Biochemist: How does a binder cover exposed tryptophan, proline and isoleucine side chains while accommodating the positive charges beside them? That is the problem at this site on a Fusobacterium polyketide cyclase.

The target sequence is: MIFSIEKTFDFDIKIVWNVITNFKKYHWRSELSRVDIINEKEFIEVTKDGYLTNFKIIKEEKFKYLEFKINNSNLEGYWKGEFLVENGKTKIKFVEDLKAKKTWLTPILKIYVKRQQKIYMKNLEKYLYENVNKLGV

The starting minibinder, of 71 residues, is: SGEYANPTAKDKEELKPALPILRTFYKDVMKDDDPEIRAVAARIVAEIEKGPDNTDYKKLMLMVEELAELV

Modelled complex:
């Protein structure tokens, strides 16, 4: 299952990158209760419902590209993020390549992942605009 | 289409304990801005609310596949 979402933000690419890659500062993510830093390349996201997802950084090109390996009880796969400057704005493209661990989970996870991608982008846009003066410094 | 509409006996045994979590998830989907998405999610919740022994799991998975095509 492959899922992609694109969005353009009227913010400098360094600002957008720093918000997305500062995993410790996750309060703008409406679905998260905690992020546990394991080491330089690994962290765990814990949802408000208590579900744990392991993320391992596979590749990081500052201000350009970020790739994780994802694993939890229901799915596994890869998350890829591309960051571009387009017409003086920041365009981001996220691609998730995921496999359900049980066949009957597949259509359920399709609904879940697509909704989570949209929530992420809405949370990010809201956070950027609400904090424009603080982040721009 | 309908690829997941024939749950095995094992799939049903795994679905039964998951119904409370799925009910909560689809109740949240009923808040979507799209009225077509809300309507299918409402049908899913109604089927789950019959209880694990009265839920038609084939019908449930058909509605889940329908919703997955809309999102």
């Amino acid at each position: 299952m492959i899922f992609s979402i694109e969005k353009t933000f009227d913010f400098d690419i360094k600002i957008v990158w720093n918000v997305i890659t500062n995993f410790k500062k996750y309060h703008w993510r409406s679905e998260l209760s905690r992020v546990d830093i394991i080491n330089e390349k690994e962290f765990i996201e814990v949802t408000k419902d208590g579900y744990l997802t392991n993320f391992k950084i596979i590749k990081e090109e500052k201000f350009k590209y970020l790739e994780f390996k994802i694993n939890n009880s229901n799915l596994e796969g890869y998350w890829k993020g591309e960051f571009l400057v387009e017409n003086g704005k920041t365009k981001i493209k996220f691609v998730e390549d995921l496999k359900a661990k049980k066949t009957w989970l597949t259509p359920i996870l399709k609904i879940y992942v697509k909704r989570q991608q949209k929530i992420y982008m809405k949370n990010l846009e809201k956070y950027l605009y609400e904090n424009v003066n603080k982040l721009g410094v | 289409s309908g690829e997941y509409a024939n749950p095995t006996a094992k799939d049903k045994e795994e679905l039964k304990p998951a119904l409370p979590i799925l009910r909560t998830f689809y109740k949240d989907v009923m808040k979507d801005d799209d009225p077509e998405i809300r309507a299918v999610a409402a049908r899913i919740v109604a089927e789950i609310e019959k209880g694990p022994d009265n839920t038609d799991y084939k019908k449930l998975m058909l509605m889940v596949e329908e919703l997955a095509e809309l999102v």

Structural biologist: The complexes are all models, so both structures and binding outcomes are computed, not measured.

Biochemist: Start with binder Glu14 to Gln, in helix 1. The glutamate forms a salt bridge with target Lys102 and a hydrogen bond with Trp104.

Structural biologist: Predicted affinity is about the same, so Glu14 stays. Glutamine keeps the hydrogen bond but loses the salt bridge, suggesting that the charge adds little.

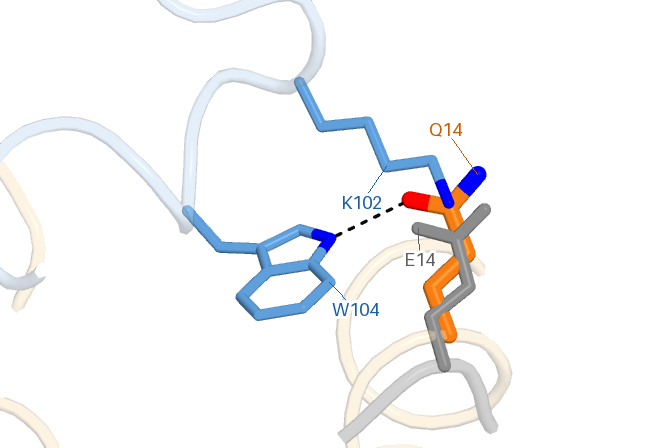
Binder Glu14 to Gln beside target Lys102 and Trp104, with the old side chain gray, the new one orange and target residues blue. These views use one predicted model apiece and draw its polar contacts as dashes; the description keeps to bonds found in a majority of the models.

Biochemist: What about Leu15 to Val? That binder leucine rests against target Trp104.

Structural biologist: Computed binding goes down. Valine still meets the tryptophan, but the binder shifts, perhaps to compensate for the shorter side chain.

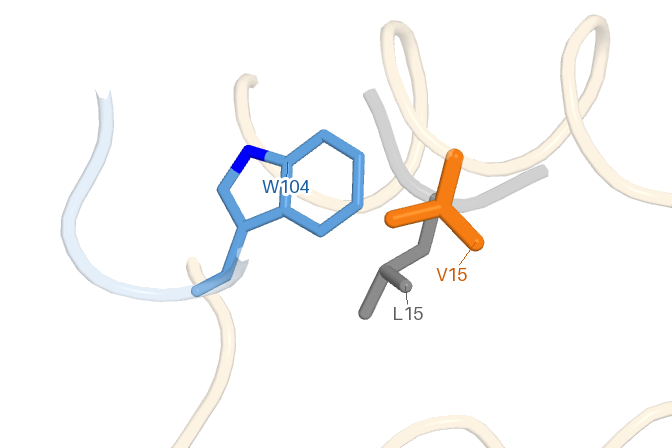
Binder Leu15 to Val beside target Trp104.

Biochemist: And Asp32 to Glu, in a binder loop? The aspartate pairs with target Arg115.

Structural biologist: This mutant is predicted to bind better and becomes the best design so far. The salt bridge persists, while binder Ala68 loses contact with target Pro107. These contacts don't explain the gain.

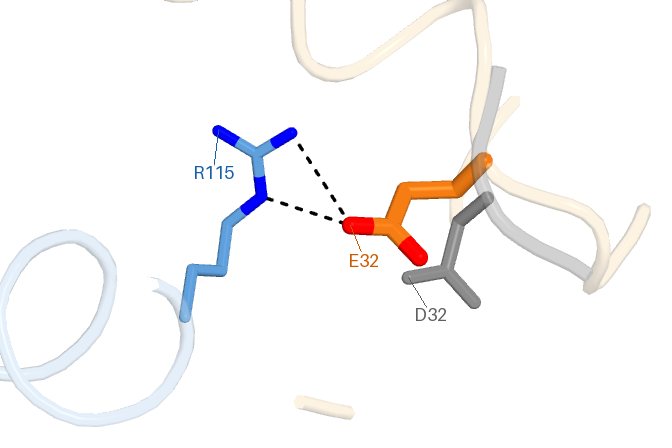
Binder Asp32 to Glu beside target Arg115.

Biochemist: In that design, binder Met61 in helix 3 touches target Trp104. What does Met61 to Ala do?

Structural biologist: Predicted affinity is lower. Alanine makes no lasting contact, other binder residues rearrange around Trp104, and binder Glu14 loses target Lys102. Methionine probably fills space that a methyl group cannot.

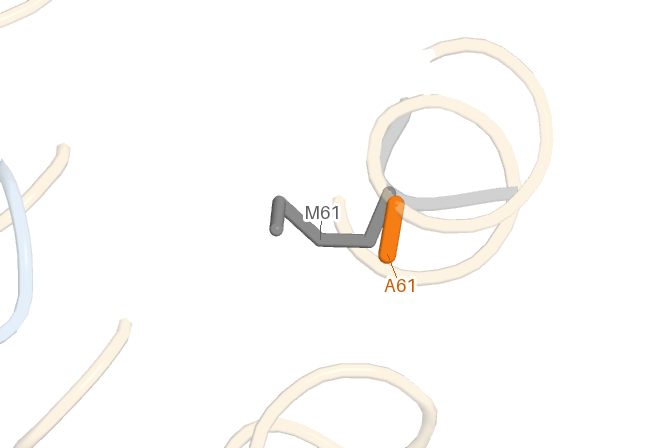
Binder Met61 to Ala, with the old binder laid onto the new pose.

Biochemist: Further along that helix, Ala68 touches target Ile111. How about Ala68 to Leu?

Structural biologist: Computed binding goes down sharply. Leucine reaches target Lys110 as well as Ile111, but binder Met61 loses target Trp104. The bulk may push the helix out of place.

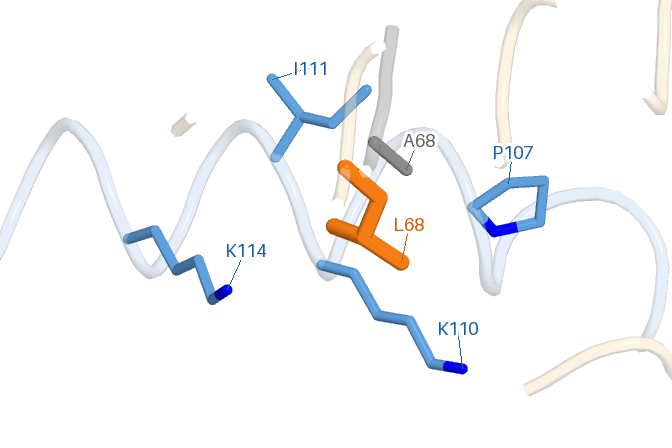
Binder Ala68 to Leu among target Pro107, Lys110, Ile111 and Lys114.

Biochemist: The binder's terminal valine lies against target Ile111 and Lys114. What happens with Val71 to Ile?

Structural biologist: It is predicted to bind far worse, despite keeping both contacts and adding target Arg115 and a backbone hydrogen bond to Lys118. The contacts offer no clear reason.

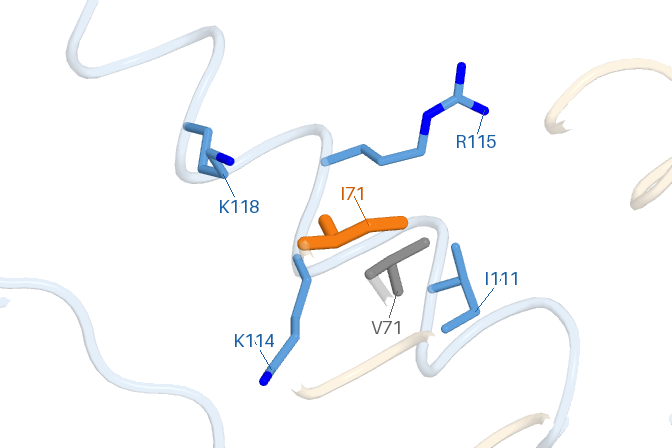
Binder Val71 to Ile among target Ile111, Lys114, Arg115 and Lys118.

Biochemist: And binder Glu69 to Val? This helix 3 glutamate has no lasting contact with the target.

Structural biologist: Computed binding is essentially unchanged, so Glu69 stays. Valine doesn't engage the target either, which probably explains the tolerance.

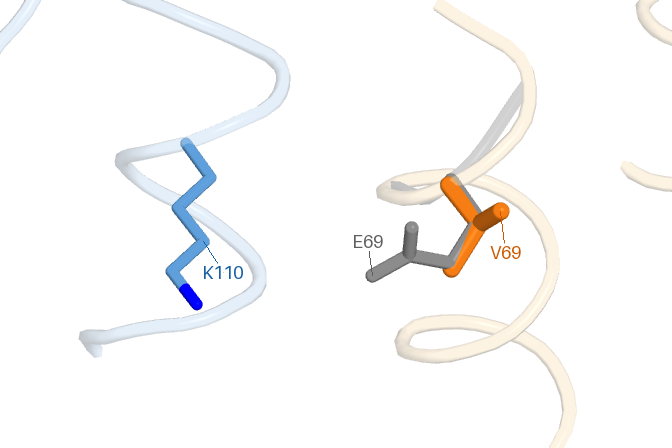
Binder Glu69 to Val near target Lys110.

Biochemist: Back in helix 1, binder Asp11 touches target Trp104. What about Asp11 to Pro?

Structural biologist: The substitution is computed to be unfavorable. Proline still touches Trp104, but binder Tyr4 loses target Thr103, Thr106 and Pro107. A constrained backbone may redirect the loop carrying that tyrosine.

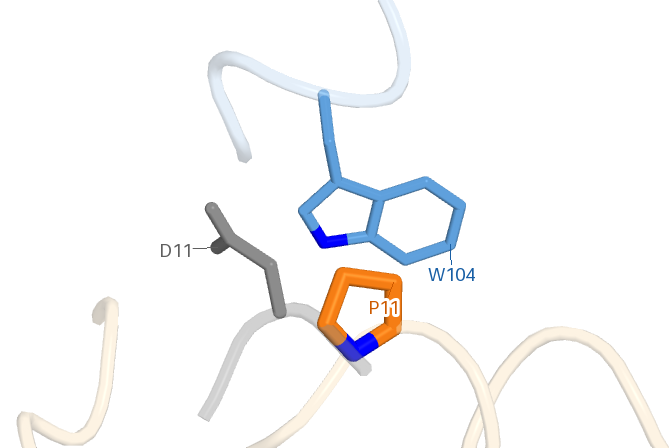
Binder Asp11 to Pro beside target Trp104.

Biochemist: And binder Glu14 to Pro, where the glutamate engages target Lys102 and Trp104?

Structural biologist: Predicted affinity is much lower. Proline touches only Trp104, without the hydrogen bond; the binder shifts, and its Tyr4 again disengages. Since glutamine is tolerated, helix distortion is a likelier cause than lost charge.

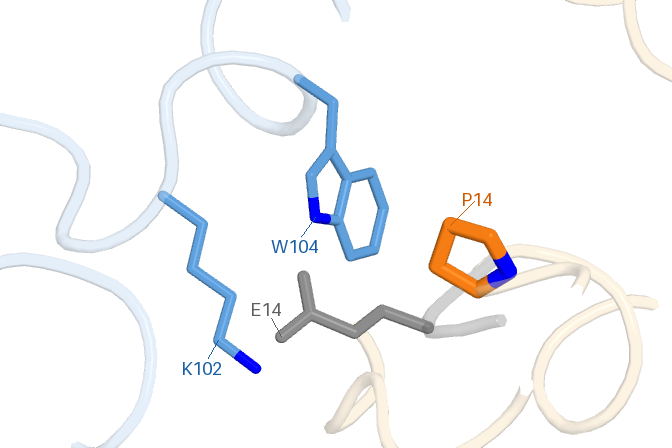
Binder Glu14 to Pro beside target Lys102 and Trp104.

Biochemist: What does binder Met61 to Ile do, given methionine's contact with target Trp104?

Structural biologist: Computed binding goes down. Isoleucine only grazes target Pro107, and binder Tyr4 loses its contacts. Together with alanine, this suggests that methionine's flexible reach matters beyond being nonpolar.

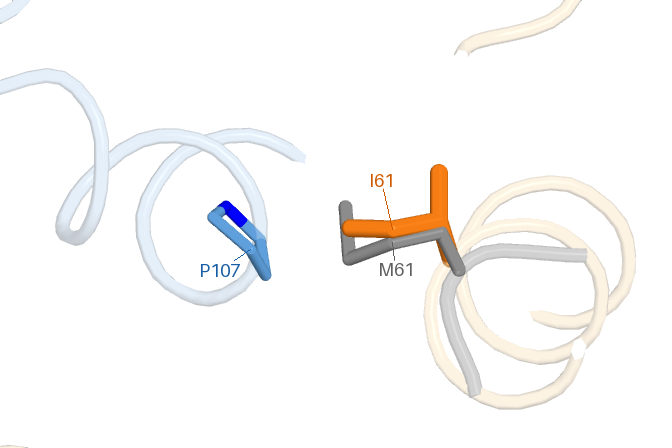
Binder Met61 to Ile near target Pro107, with the old binder laid onto the new pose.

Biochemist: Binder Asp28, in helix 1, forms a salt bridge with target Arg115. How does Asp28 to Arg fare?

Structural biologist: It is predicted to bind worse. The arginine pairs with target Asp49 instead, which apparently doesn't make up for replacing an acid with a positive charge near Arg115.

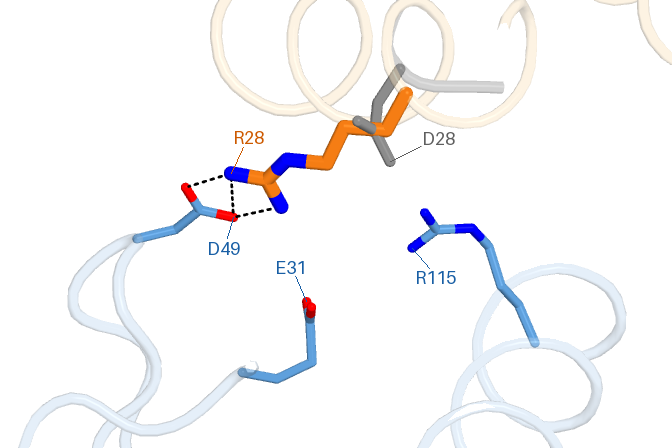
Binder Asp28 to Arg among target Glu31, Asp49 and Arg115.

Biochemist: Its neighbor Val29 leans against target Arg115. What about Val29 to Leu?

Structural biologist: That is computed to be strongly unfavorable. Leucine still touches Arg115, but binder Glu32 loses its salt bridge, and binder Met61 trades target Trp104 for Ile108. Leucine's shape may change how the binder sits.

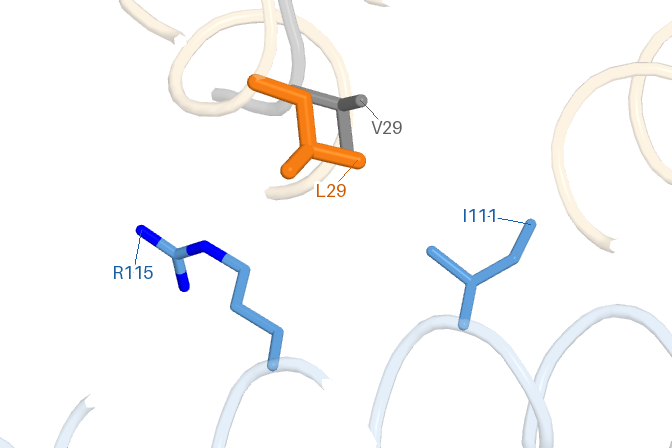
Binder Val29 to Leu beside target Ile111 and Arg115.

Biochemist: And binder Tyr26 to Phe, on the same helix? The tyrosine contacts target Ile111.

Structural biologist: Computed binding goes up, making this the best design so far, with Glu32 retained. Phenylalanine keeps the Ile111 contact, and binder Phe25 gains target Ile108. Removing the hydroxyl may lower the cost of burying the ring against nonpolar surface.

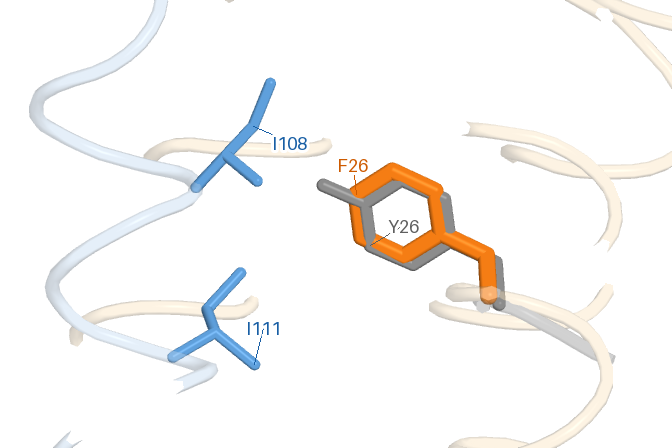
Binder Tyr26 to Phe beside target Ile108 and Ile111.

Biochemist: Binder Glu14 now touches target Lys102 without a salt bridge and still hydrogen bonds to Trp104. What does Glu14 to Gln do here?

Structural biologist: Predicted affinity holds level, and Glu14 stays. Glutamine makes the same contacts, again suggesting that the charge is dispensable.

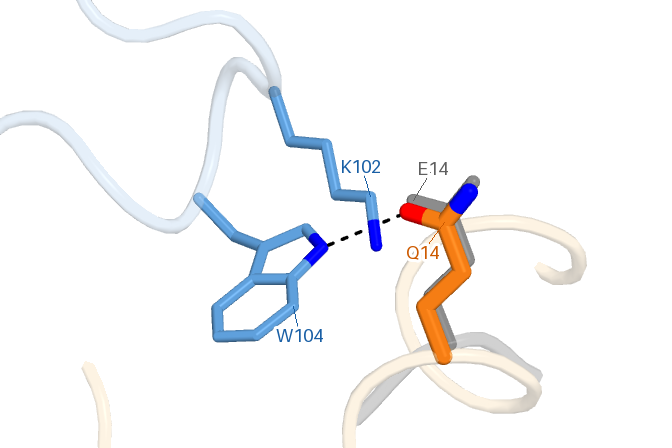
Binder Glu14 to Gln beside target Lys102 and Trp104.

Biochemist: What about binder Glu32 to Asp, restoring the original partner in that salt bridge with target Arg115?

Structural biologist: Computed binding hardly changes, so Glu32 stays. Aspartate also pairs with Arg115. Either acid seems to serve here, so glutamate's earlier advantage may not be general.

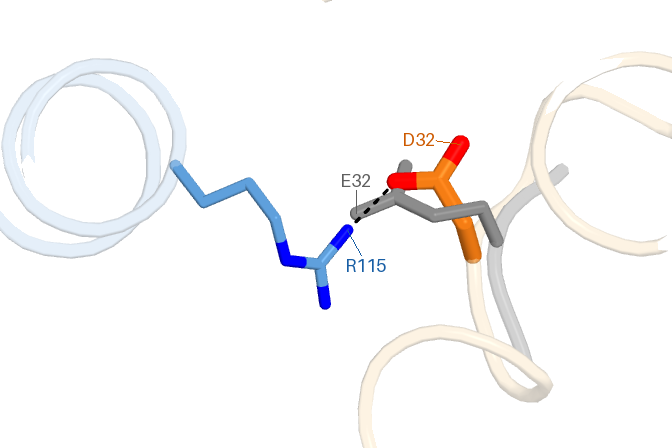
Binder Glu32 to Asp beside target Arg115.

Biochemist: Binder Thr24, in helix 1, has no consistent partner on the target. How about Thr24 to Arg?

Structural biologist: It is predicted to bind about equally well and isn't kept. Arginine gains a salt bridge with target Asp49, but the costs of shedding water and ordering the side chain may cancel the attraction.

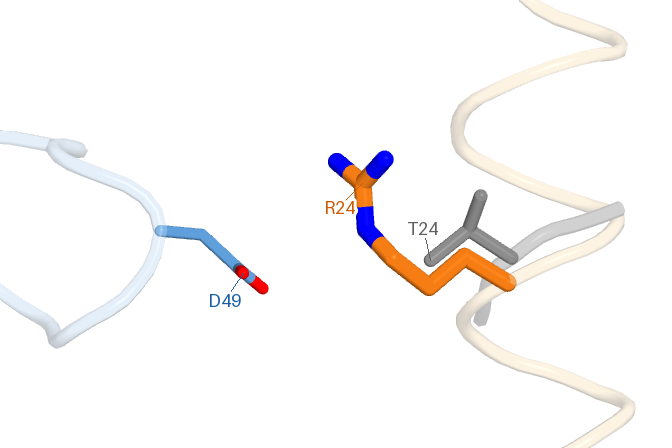
Binder Thr24 to Arg beside target Asp49.

Biochemist: And binder Leu67 to Phe? The leucine meets target Ile111 from helix 3.

Structural biologist: Predicted affinity is far lower. The mutant cannot be placed reliably on the target, so its contacts are unknown. Possibly the rigid ring doesn't fit leucine's space.

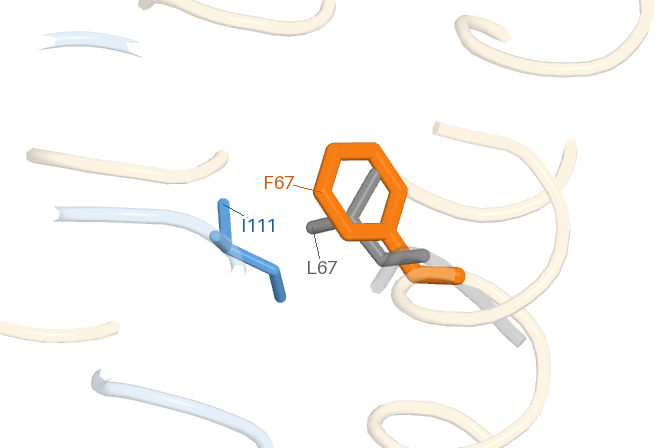
Binder Leu67 to Phe with target Ile111.

Biochemist: What does binder Glu14 to Asp do, shortening the side chain that touches target Lys102 and Trp104?

Structural biologist: The substitution is computed to be roughly neutral and isn't kept. Aspartate touches Trp104 without the hydrogen bond and forms a salt bridge with Lys102, perhaps an even trade.

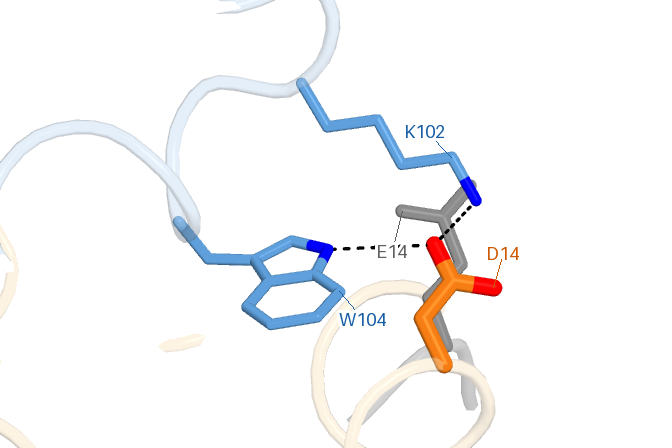
Binder Glu14 to Asp beside target Lys102 and Trp104.

Biochemist: And binder Val29 to Ile, where valine touches target Arg115?

Structural biologist: Computed binding is similar, so valine stays. Isoleucine keeps that contact, although binder Phe26 loses target Ile111. Unlike leucine, it shares valine's branching at the beta carbon, which may explain the tolerance.

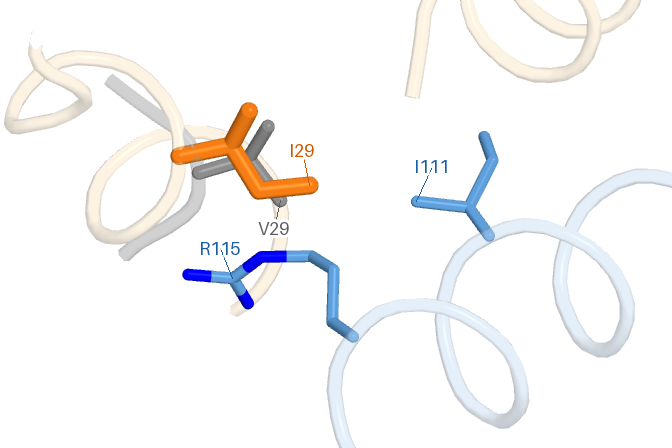
Binder Val29 to Ile beside target Ile111 and Arg115.

Biochemist: Which design is best overall?

Structural biologist: The one carrying Asp32 to Glu and Tyr26 to Phe. It is predicted to bind better than the start, with a confidently modeled interface.

Its sequence is: SGEYANPTAKDKEELKPALPILRTFFKDVMKEDDPEIRAVAARIVAEIEKGPDNTDYKKLMLMVEELAELV

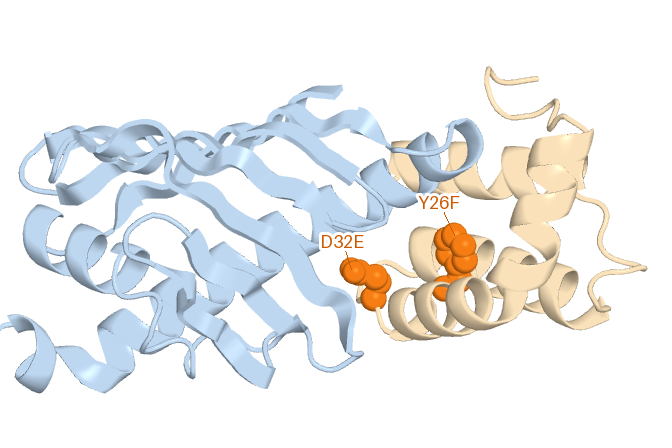
The final complex, with the target pale blue, the binder pale orange and side chains that differ from the start as orange spheres.

Biochemist: So what does this target want from a binder?

Structural biologist: The predictions favor a closely fitted nonpolar surface. Binder Leu22, Phe25, Phe26, Val64 and Leu67 cover target Ile108 and Ile111, with phenylalanine preferred to tyrosine at 26. Around target Trp104, they favor the reach of binder Leu15 and Met61, while position 14 accepts glutamate, glutamine or aspartate. Facing target Arg115, they favor acids at binder positions 28 and 32, with valine or isoleucine at 29.

They disfavor proline at binder positions 11 and 14, arginine at 28, leucine at 29, and the larger side chains tried at 67, 68 and 71. In these models, an added contact is no guarantee of better binding, and preserving the fit appears to matter more.